Client: What is the target, and where is its site?

Consultant: It is an HPr family phosphocarrier protein from a Planctomycetota bacterium. The site is a largely helical, hydrophobic patch bordered by loops.

Client: The target sequence is: MSEEVQAEVVLKNKYGLHARPATLIAQTAKPFRSTISLEKDGTRVDAKSIFGMLTLAAESGSRLIITARGEDASEAVARLSEVIESFDVDD

The starting nanobody is: QVQLVETGGGSVQAGDSLTLSCAASERIENAEVLGWYRQVPGKEREPVAALIIGSGLTNYADSVEGRFTISRDNAKNTMYLRMSSLKPEDTAVYYCAAEYPYSPEKQYLYWGQGTQVTVSS

A model of the two together, with the target as the first chain:
């Protein structure tokens, strides 16, 4: 049975999930072996895909669910949560 | 509003190359991200390639990495997807997309209307 780890984060940056935050998320996710997704309101996208994440159109204040499955899933979720929570409020 | 228009689609055989073009109504050097999606009928669009304007970083779907190359020509205000070693599973409608610096209205991506690529065995 595959191990799945989830966490919920809230986007705090002013302009939401635009190119710069999406790029940082994808760069953070890419080295992990786990499959990693980001979900908003039931719509799930690949966290390693910049353009996939842009289609979420996630605004400031959006609740996002990070889901990872694989051998490094716990570390992946923790690291991505940290990155998303650290976004510059004015970005 | 930004308008994007794809050209260059068509029918080719497996192993062939094809280059798609996407002309933009706004200067593409002012975008943050340029990219391509594709859609097989009855399935969701999947991202294919992205180019980050500031850094030059590229991001490709695993299924096309090594075979497809995104590029741009600022003078012609056009982005490209060069597709080589085409396979039947690359058959799809291809859409170009771009993100420009956003406004308070939260518009992140602009899309073209698509161009058909068909790859026969």
């Amino acid at each position: 049975m595959s191990e799945e780890v989830q966490a919920e984060v809230v986007l705090k940056n002013k302009y939401g999930l635009h190119a710069r935050p999406a790029t940082l998320i994808a760069q953070t996710a890419k080295p992990f072996r786990s499959t990693i997704s980001l979900e908003k309101d039931g719509t799930r996208v690949d966290a390693k895909s910049i353009f996939g994440m842009l289609t979420l159109a996630a605004e400031s204040g959006s609740r996002l669910i990070i889901t990872a499955r694989g051998e490094d899933a716990s570390e992946a979720v923790a690291r991505l949560s940290e990155v998303i929570e650290s976004f510059d409020v004015d970005d | 509003q930004v308008q994007l228009v794809e050209t260059g689609g068509g029918s080719v055989q497996a192993g062939d190359s094809l280059t798609l073009s996407c002309a933009a109504s706004e200067r593409i050097e002012n975008a943050e991200v340029l990219g391509w999606y594709r859609q097989v009928p009855g399935k969701e669009r999947e991202p294919v390639a992205a180019l980050i304007i500031g850094s030059g970083l590229t991001n490709y779907a695993d299924s096309v990495e090594g075979r497809f190359t995104i590029s741009r020509d600022n003078a012609k205000n056009t982005m490209y997807l060069r597709m080589s070693s085409l396979k039947p599973e690359d058959t799809a409608v291809y859409y170009c997309a771009a993100e420009y610096p956003y406004s308070p209205e939260k518009q992140y991506l602009y899309w073209g209307q698509g161009t058909q690529v068909t790859v026969s065995s």

Consultant: Numbering runs sequentially along each chain, not by an antibody scheme. All structures and outcomes here are computed, not measured. Each variant is compared with the baseline, the best design so far.

Client: Claim: Gly35Phe, at a CDR1 glycine grazing target Phe51, leaves binding about equal. True or false?

Consultant: False; predicted binding is worse. No reliable pose emerges, perhaps because a ring cannot fit beside Phe51.

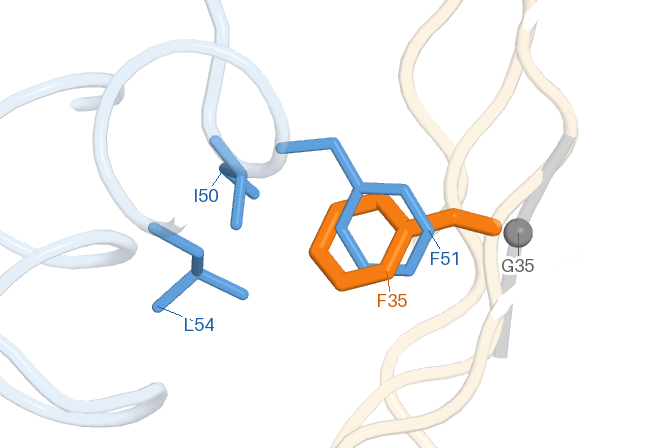
Gly35Phe overlaid on the baseline pose near Ile50, Phe51 and Leu54, with the old side chain gray, the new orange and target residues blue. These views use one predicted model apiece and draw its polar contacts as dashes; a bond that most other predictions lack is treated as absent in the text.

Client: Leu34 brushes target Phe51, while CDR2's Asn59 packs against target Ile50 and hydrogen-bonds to the Lys48 and Ile50 backbone. Should I order Leu34Val with Asn59Ile?

Consultant: Predicted binding drops, and the pose is uncertain. Isoleucine cannot make those side-chain hydrogen bonds, though either change could be responsible.

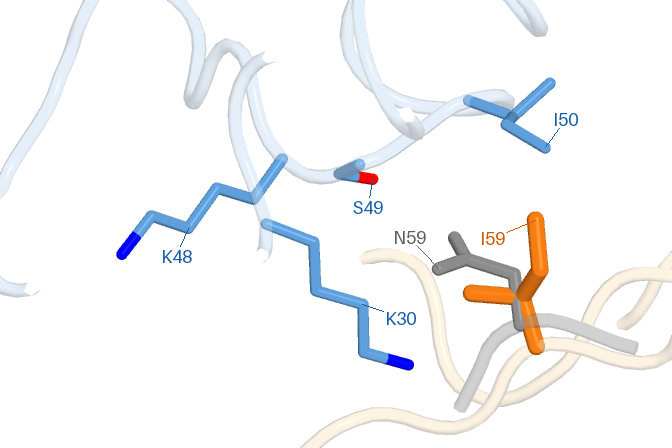
Asn59Ile overlaid on the baseline pose near target Lys48, Ser49 and Ile50.

Client: CDR3's Leu109 rests against target Phe51. True or false: Leu109Val changes binding very little.

Consultant: False; modelled binding deteriorates. Without a dependable pose, the cause is unclear.

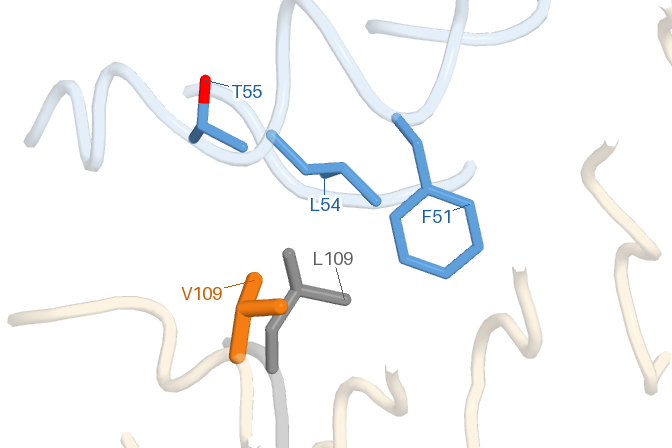
Leu109Val near target Phe51, Leu54 and Thr55.

Client: Is the binder improved by Leu34Ile with Leu109Asn, at those two Phe51 contacts?

Consultant: It appears not; predicted binding worsens, with no convincing pose. Polar asparagine may suit the aromatic ring poorly, but its effect isn't isolated.

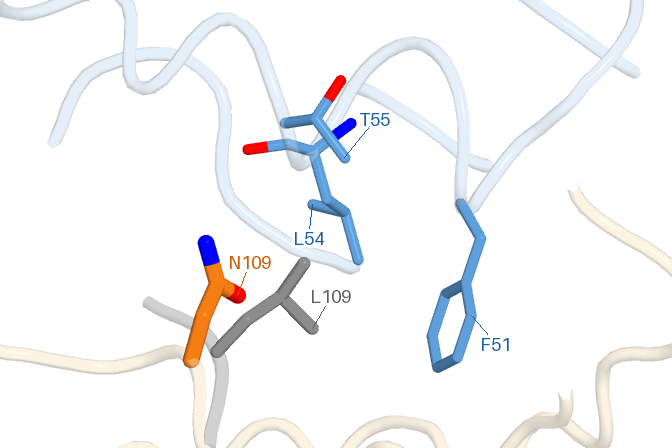
Leu109Asn overlaid on the baseline pose near target Phe51, Leu54 and Thr55.

Client: Claim: Gly35Asp, at the glycine beside target Phe51, binds about as well as the baseline.

Consultant: False; it is predicted to bind worse. Its placement is unresolved, and even this smaller side chain may crowd Phe51 while burying a charge.

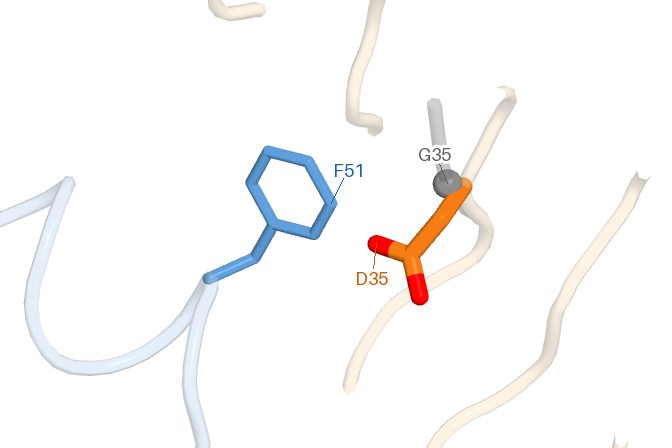
Gly35Asp beside target Phe51.

Client: CDR3's Glu99 touches target His18 and Leu54 and hydrogen-bonds to the Ala19 backbone. Would Glu99Leu bind better or worse?

Consultant: Better in the prediction, so it becomes the baseline. Leu99 keeps only the Leu54 contact, while binder Glu65 gains a salt bridge to target Lys30. Removing a charge beside a hydrophobic surface probably outweighs the lost hydrogen bond.

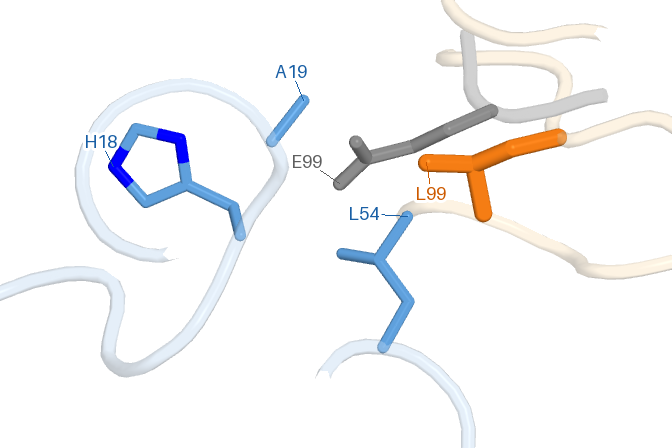
Glu99Leu near target His18, Ala19 and Leu54.

Client: CDR2's Ser55 has no steady contact, and CDR3's Pro104 leans on target Tyr15. True or false: Ser55Thr with Pro104Ser changes little.

Consultant: True, as modelled, so the baseline stays. Thr55 of the binder finds no lasting partner and Ser104 only grazes Tyr15, suggesting both positions are peripheral.

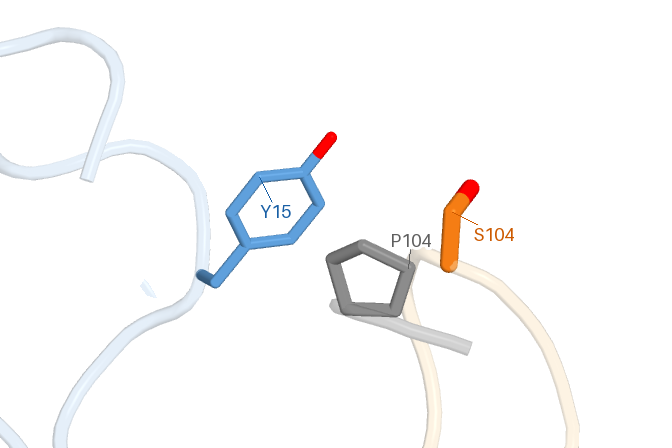
Pro104Ser beside target Tyr15.

Client: Leu34 skims target Phe51, and CDR2's Leu57 now meets target Thr23. Does Leu34Ile with Leu57Gly help?

Consultant: Apparently not; computed binding worsens and no clear pose forms. Glycine removes the side chain facing Thr23, but Leu34Ile may also contribute.

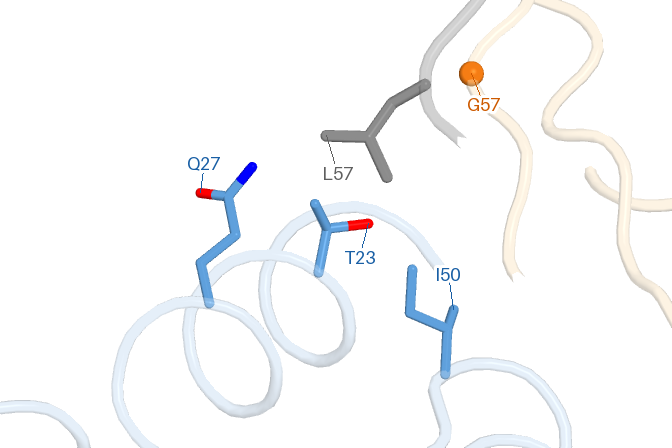
Leu57Gly near target Thr23, Gln27 and Ile50.

Client: Leu109 still lies against target Phe51. Claim: with Leu99 present, Leu109Val and the baseline bind about equally.

Consultant: False; predicted binding is far better, and this becomes the baseline. Val109 contacts target Phe51 and Thr55, although binder Tyr37 loses its hydrogen bond to the Phe51 backbone, and Pro104 and Glu105 leave target Tyr15. The same change hurt alongside Glu99, so valine's compact shape seems to pay only once Leu99 is there.

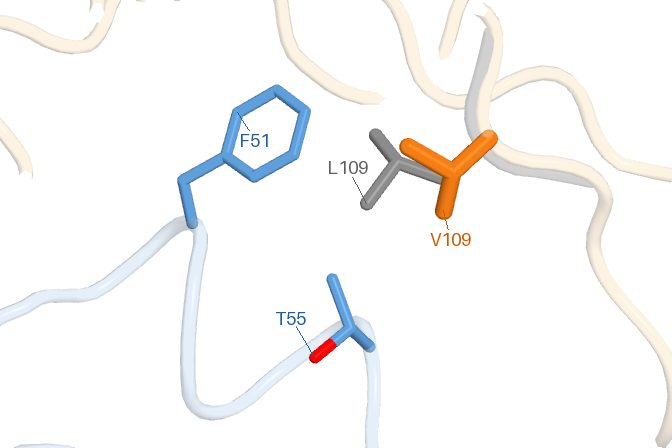
Leu109Val near target Phe51 and Thr55, with the old binder overlaid on the new pose.

Client: Gly35 remains in light contact with target Phe51. Is Gly35Glu worth ordering?

Consultant: Predicted binding falls sharply, with no trustworthy pose. Aromatic and acidic replacements both fare poorly here, pointing to a lack of room.

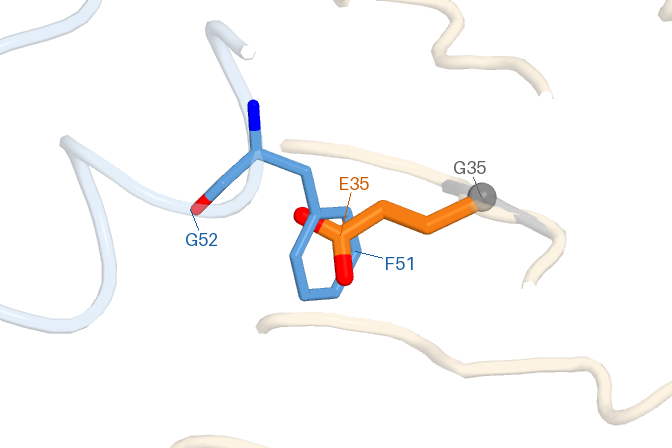
Gly35Glu overlaid on the baseline pose near target Phe51 and Gly52.

Client: CDR3's Ala97 sits against target Phe51. True or false: Ala97Asp makes little difference.

Consultant: False; modelled binding deteriorates greatly. No pose is convincing, plausibly because a carboxylate would be buried against the ring.

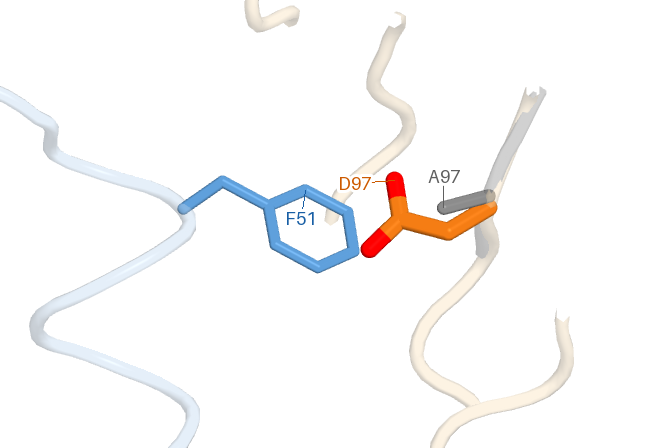
Ala97Asp overlaid on the baseline pose beside target Phe51.

Client: Asn59 still packs on target Ile50 and bonds to the Lys48 and Ile50 backbone. Is Asn59Asp an improvement?

Consultant: It appears not; predicted binding is far worse. Asp59 keeps the Ile50 contacts and forms a salt bridge with target Lys30, while binder Gln107 and Trp111 pick up target His18 and Thr55. But the Lys48 bond goes, and binder Tyr60, Asp62 and Glu65 all lose Lys30. Aspartate lacks the amide's hydrogen-bond donor and may compete for that lysine.

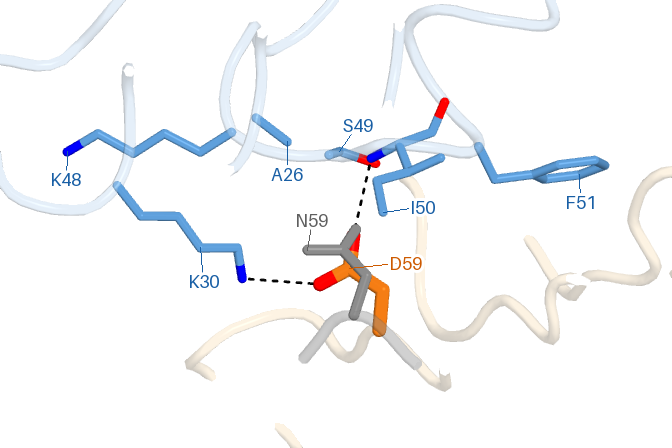
Asn59Asp near target Lys30, Lys48 and Ile50.

Client: Leu99 now touches target Leu54 and Thr55. Claim: Leu99Phe binds about equally.

Consultant: False; it is expected to bind far worse. Phe99 meets target Ala19 and Leu54, but binder Asn59 loses Ile50 and Asp62 loses its bridge to Lys30. The larger ring may shift the whole binder.

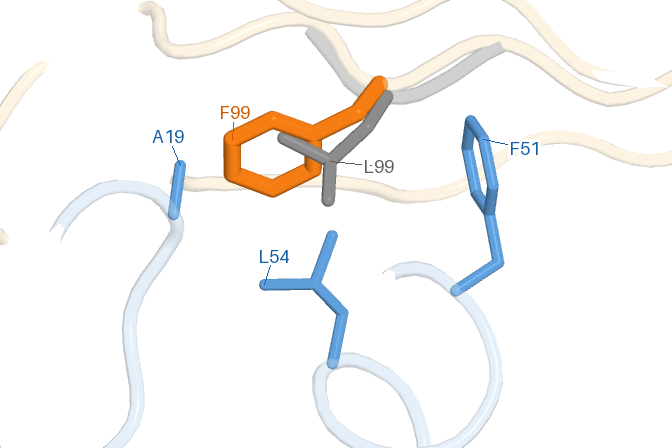
Leu99Phe near target Ala19, Phe51 and Leu54, with the old binder overlaid on the new pose.

Client: I'm considering Leu57Phe, where the leucine contacts target Thr23. Better or worse?

Consultant: Much worse, by prediction. Phe57 reaches target Thr23, Gln27 and Ile50, and binder Pro104 regains Tyr15, but Val109 loses target Thr55. The extra bulk may disturb the central fit despite adding contacts.

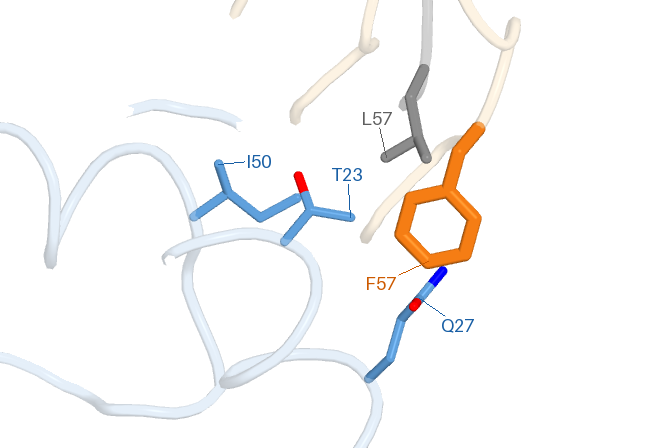
Leu57Phe near target Thr23, Gln27 and Ile50.

Client: True or false: Leu34Phe with Asn59Ser, altering the light touch on target Phe51 and the backbone bonds to Lys48 and Ile50, changes little.

Consultant: False; computed binding drops steeply, leaving no reliable pose. Serine may be too short for those bonds, or phenylalanine too bulky.

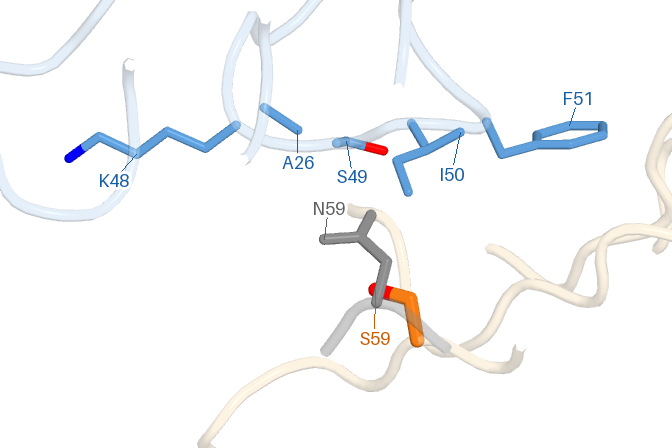
Asn59Ser near target Lys48, Ser49 and Ile50.

Client: CDR1's Val33 touches target Phe51 and Leu54, and Leu57 touches Thr23. Does Val33Ala with Leu57Ile improve the binder?

Consultant: It appears so; predicted binding improves, giving a new baseline. Ala33 keeps only Phe51, and Ile57 keeps Thr23. The contacts don't explain the gain, and neither change can be credited alone.

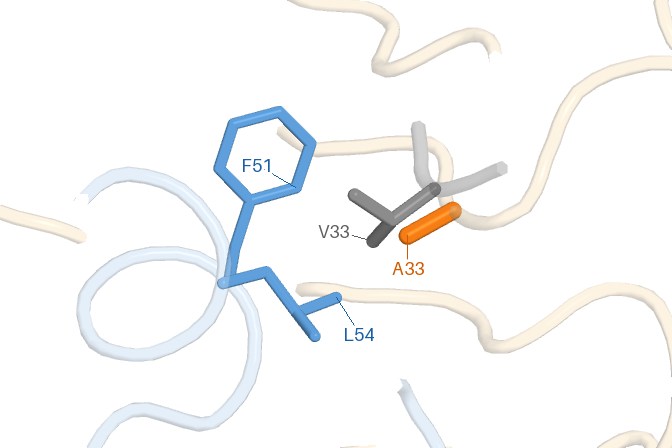
Val33Ala near target Phe51 and Leu54.

Client: Val109 packs against target Phe51 and Thr55. Claim: Val109His matches the baseline.

Consultant: False; modelled binding is far worse. His109 loses Phe51 and only grazes Thr55, probably being too large and polar for this spot.

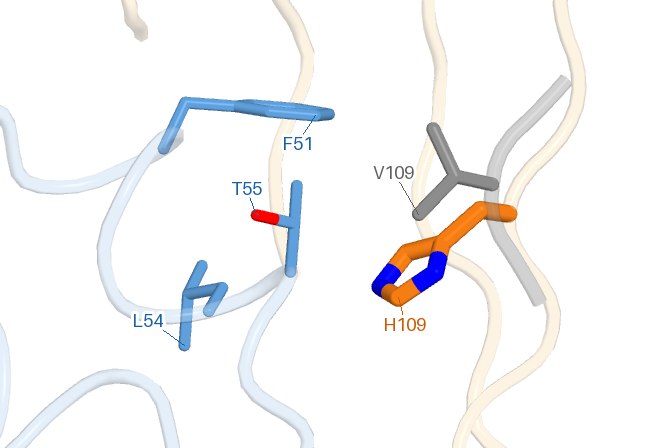
Val109His near target Phe51, Leu54 and Thr55.

Client: CDR1's Asn30 has no consistent target contact. Would ordering Asn30Arg get me better or worse binding?

Consultant: Neither; the prediction is about the same, and the baseline stands. Arg30 also finds no steady partner, presumably remaining in solvent.

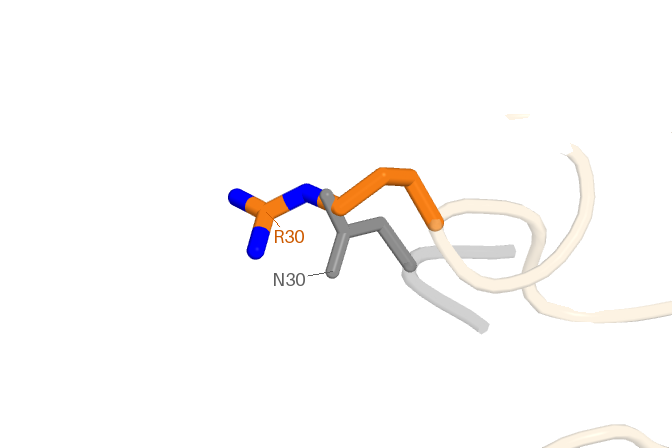
Asn30Arg, with no target residue close enough to draw.

Client: CDR3's Gln107 brushes target Leu54. True or false: Gln107Arg changes binding very little.

Consultant: True in the prediction, so it isn't kept. Arg107 skims target Leu17, His18, Leu54 and Ala57, and binder Glu105 meets target Glu59. These edge contacts seem too light to matter.

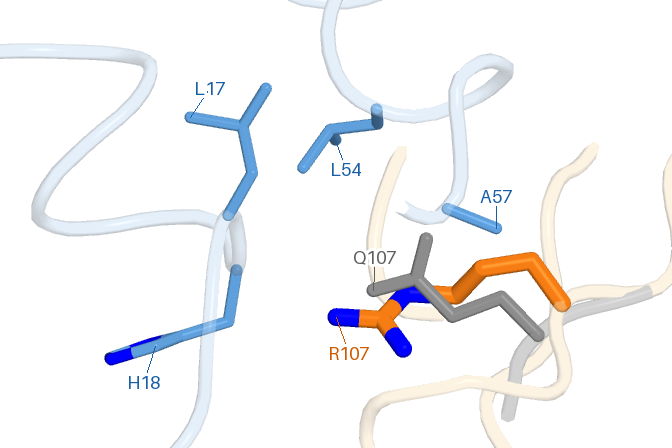
Gln107Arg near target Leu17, His18, Leu54 and Ala57.

Client: Which design is best overall?

Consultant: The one carrying Val33Ala, Leu57Ile, Glu99Leu and Leu109Val. It has a confidently modelled interface and is predicted to bind far better than the start.

Its sequence is: QVQLVETGGGSVQAGDSLTLSCAASERIENAEALGWYRQVPGKEREPVAALIIGSGITNYADSVEGRFTISRDNAKNTMYLRMSSLKPEDTAVYYCAALYPYSPEKQYVYWGQGTQVTVSS

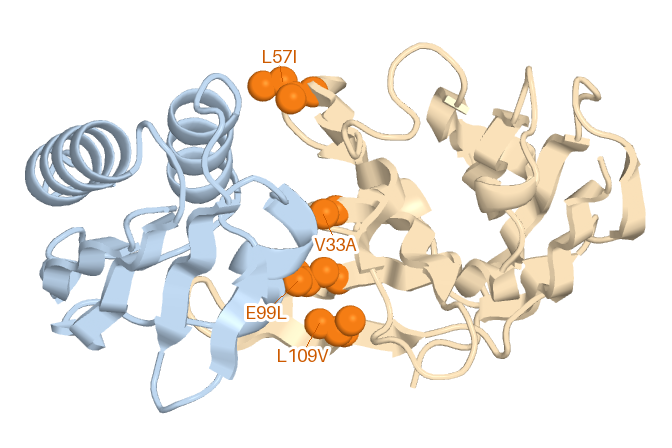
The final complex, with the target pale blue, the binder pale orange and changed side chains as orange spheres.

Client: What does this target want from a binder?

Consultant: The predictions favor a snug, nonpolar pocket around target Phe51, lined by binder Ala33, Tyr37, Ala97, Leu99 and Val109, with Gly35 leaving room. Leu99 also covers target Leu54, and Val109 covers Thr55, but valine is favored only in designs already carrying Leu99. Position 57 seems to suit a medium aliphatic side chain against target Thr23.

Around that core, they favor the Asn59 amide bonding to the target's Lys48 and Ile50 backbone, and binder Glu32 bonding to the Ala19 backbone. Target Lys30 is held by the backbone of binder Tyr60 and the acidic Asp62 and Glu65.

They disfavor charged or polar replacements beside Phe51, an acid at 59, and aromatic rings at 35, 57 or 99. Leu34 is safest left alone, though it is never changed singly. Binder positions 30, 55, 104 and 107 tolerate the changes tried, with no predicted gain.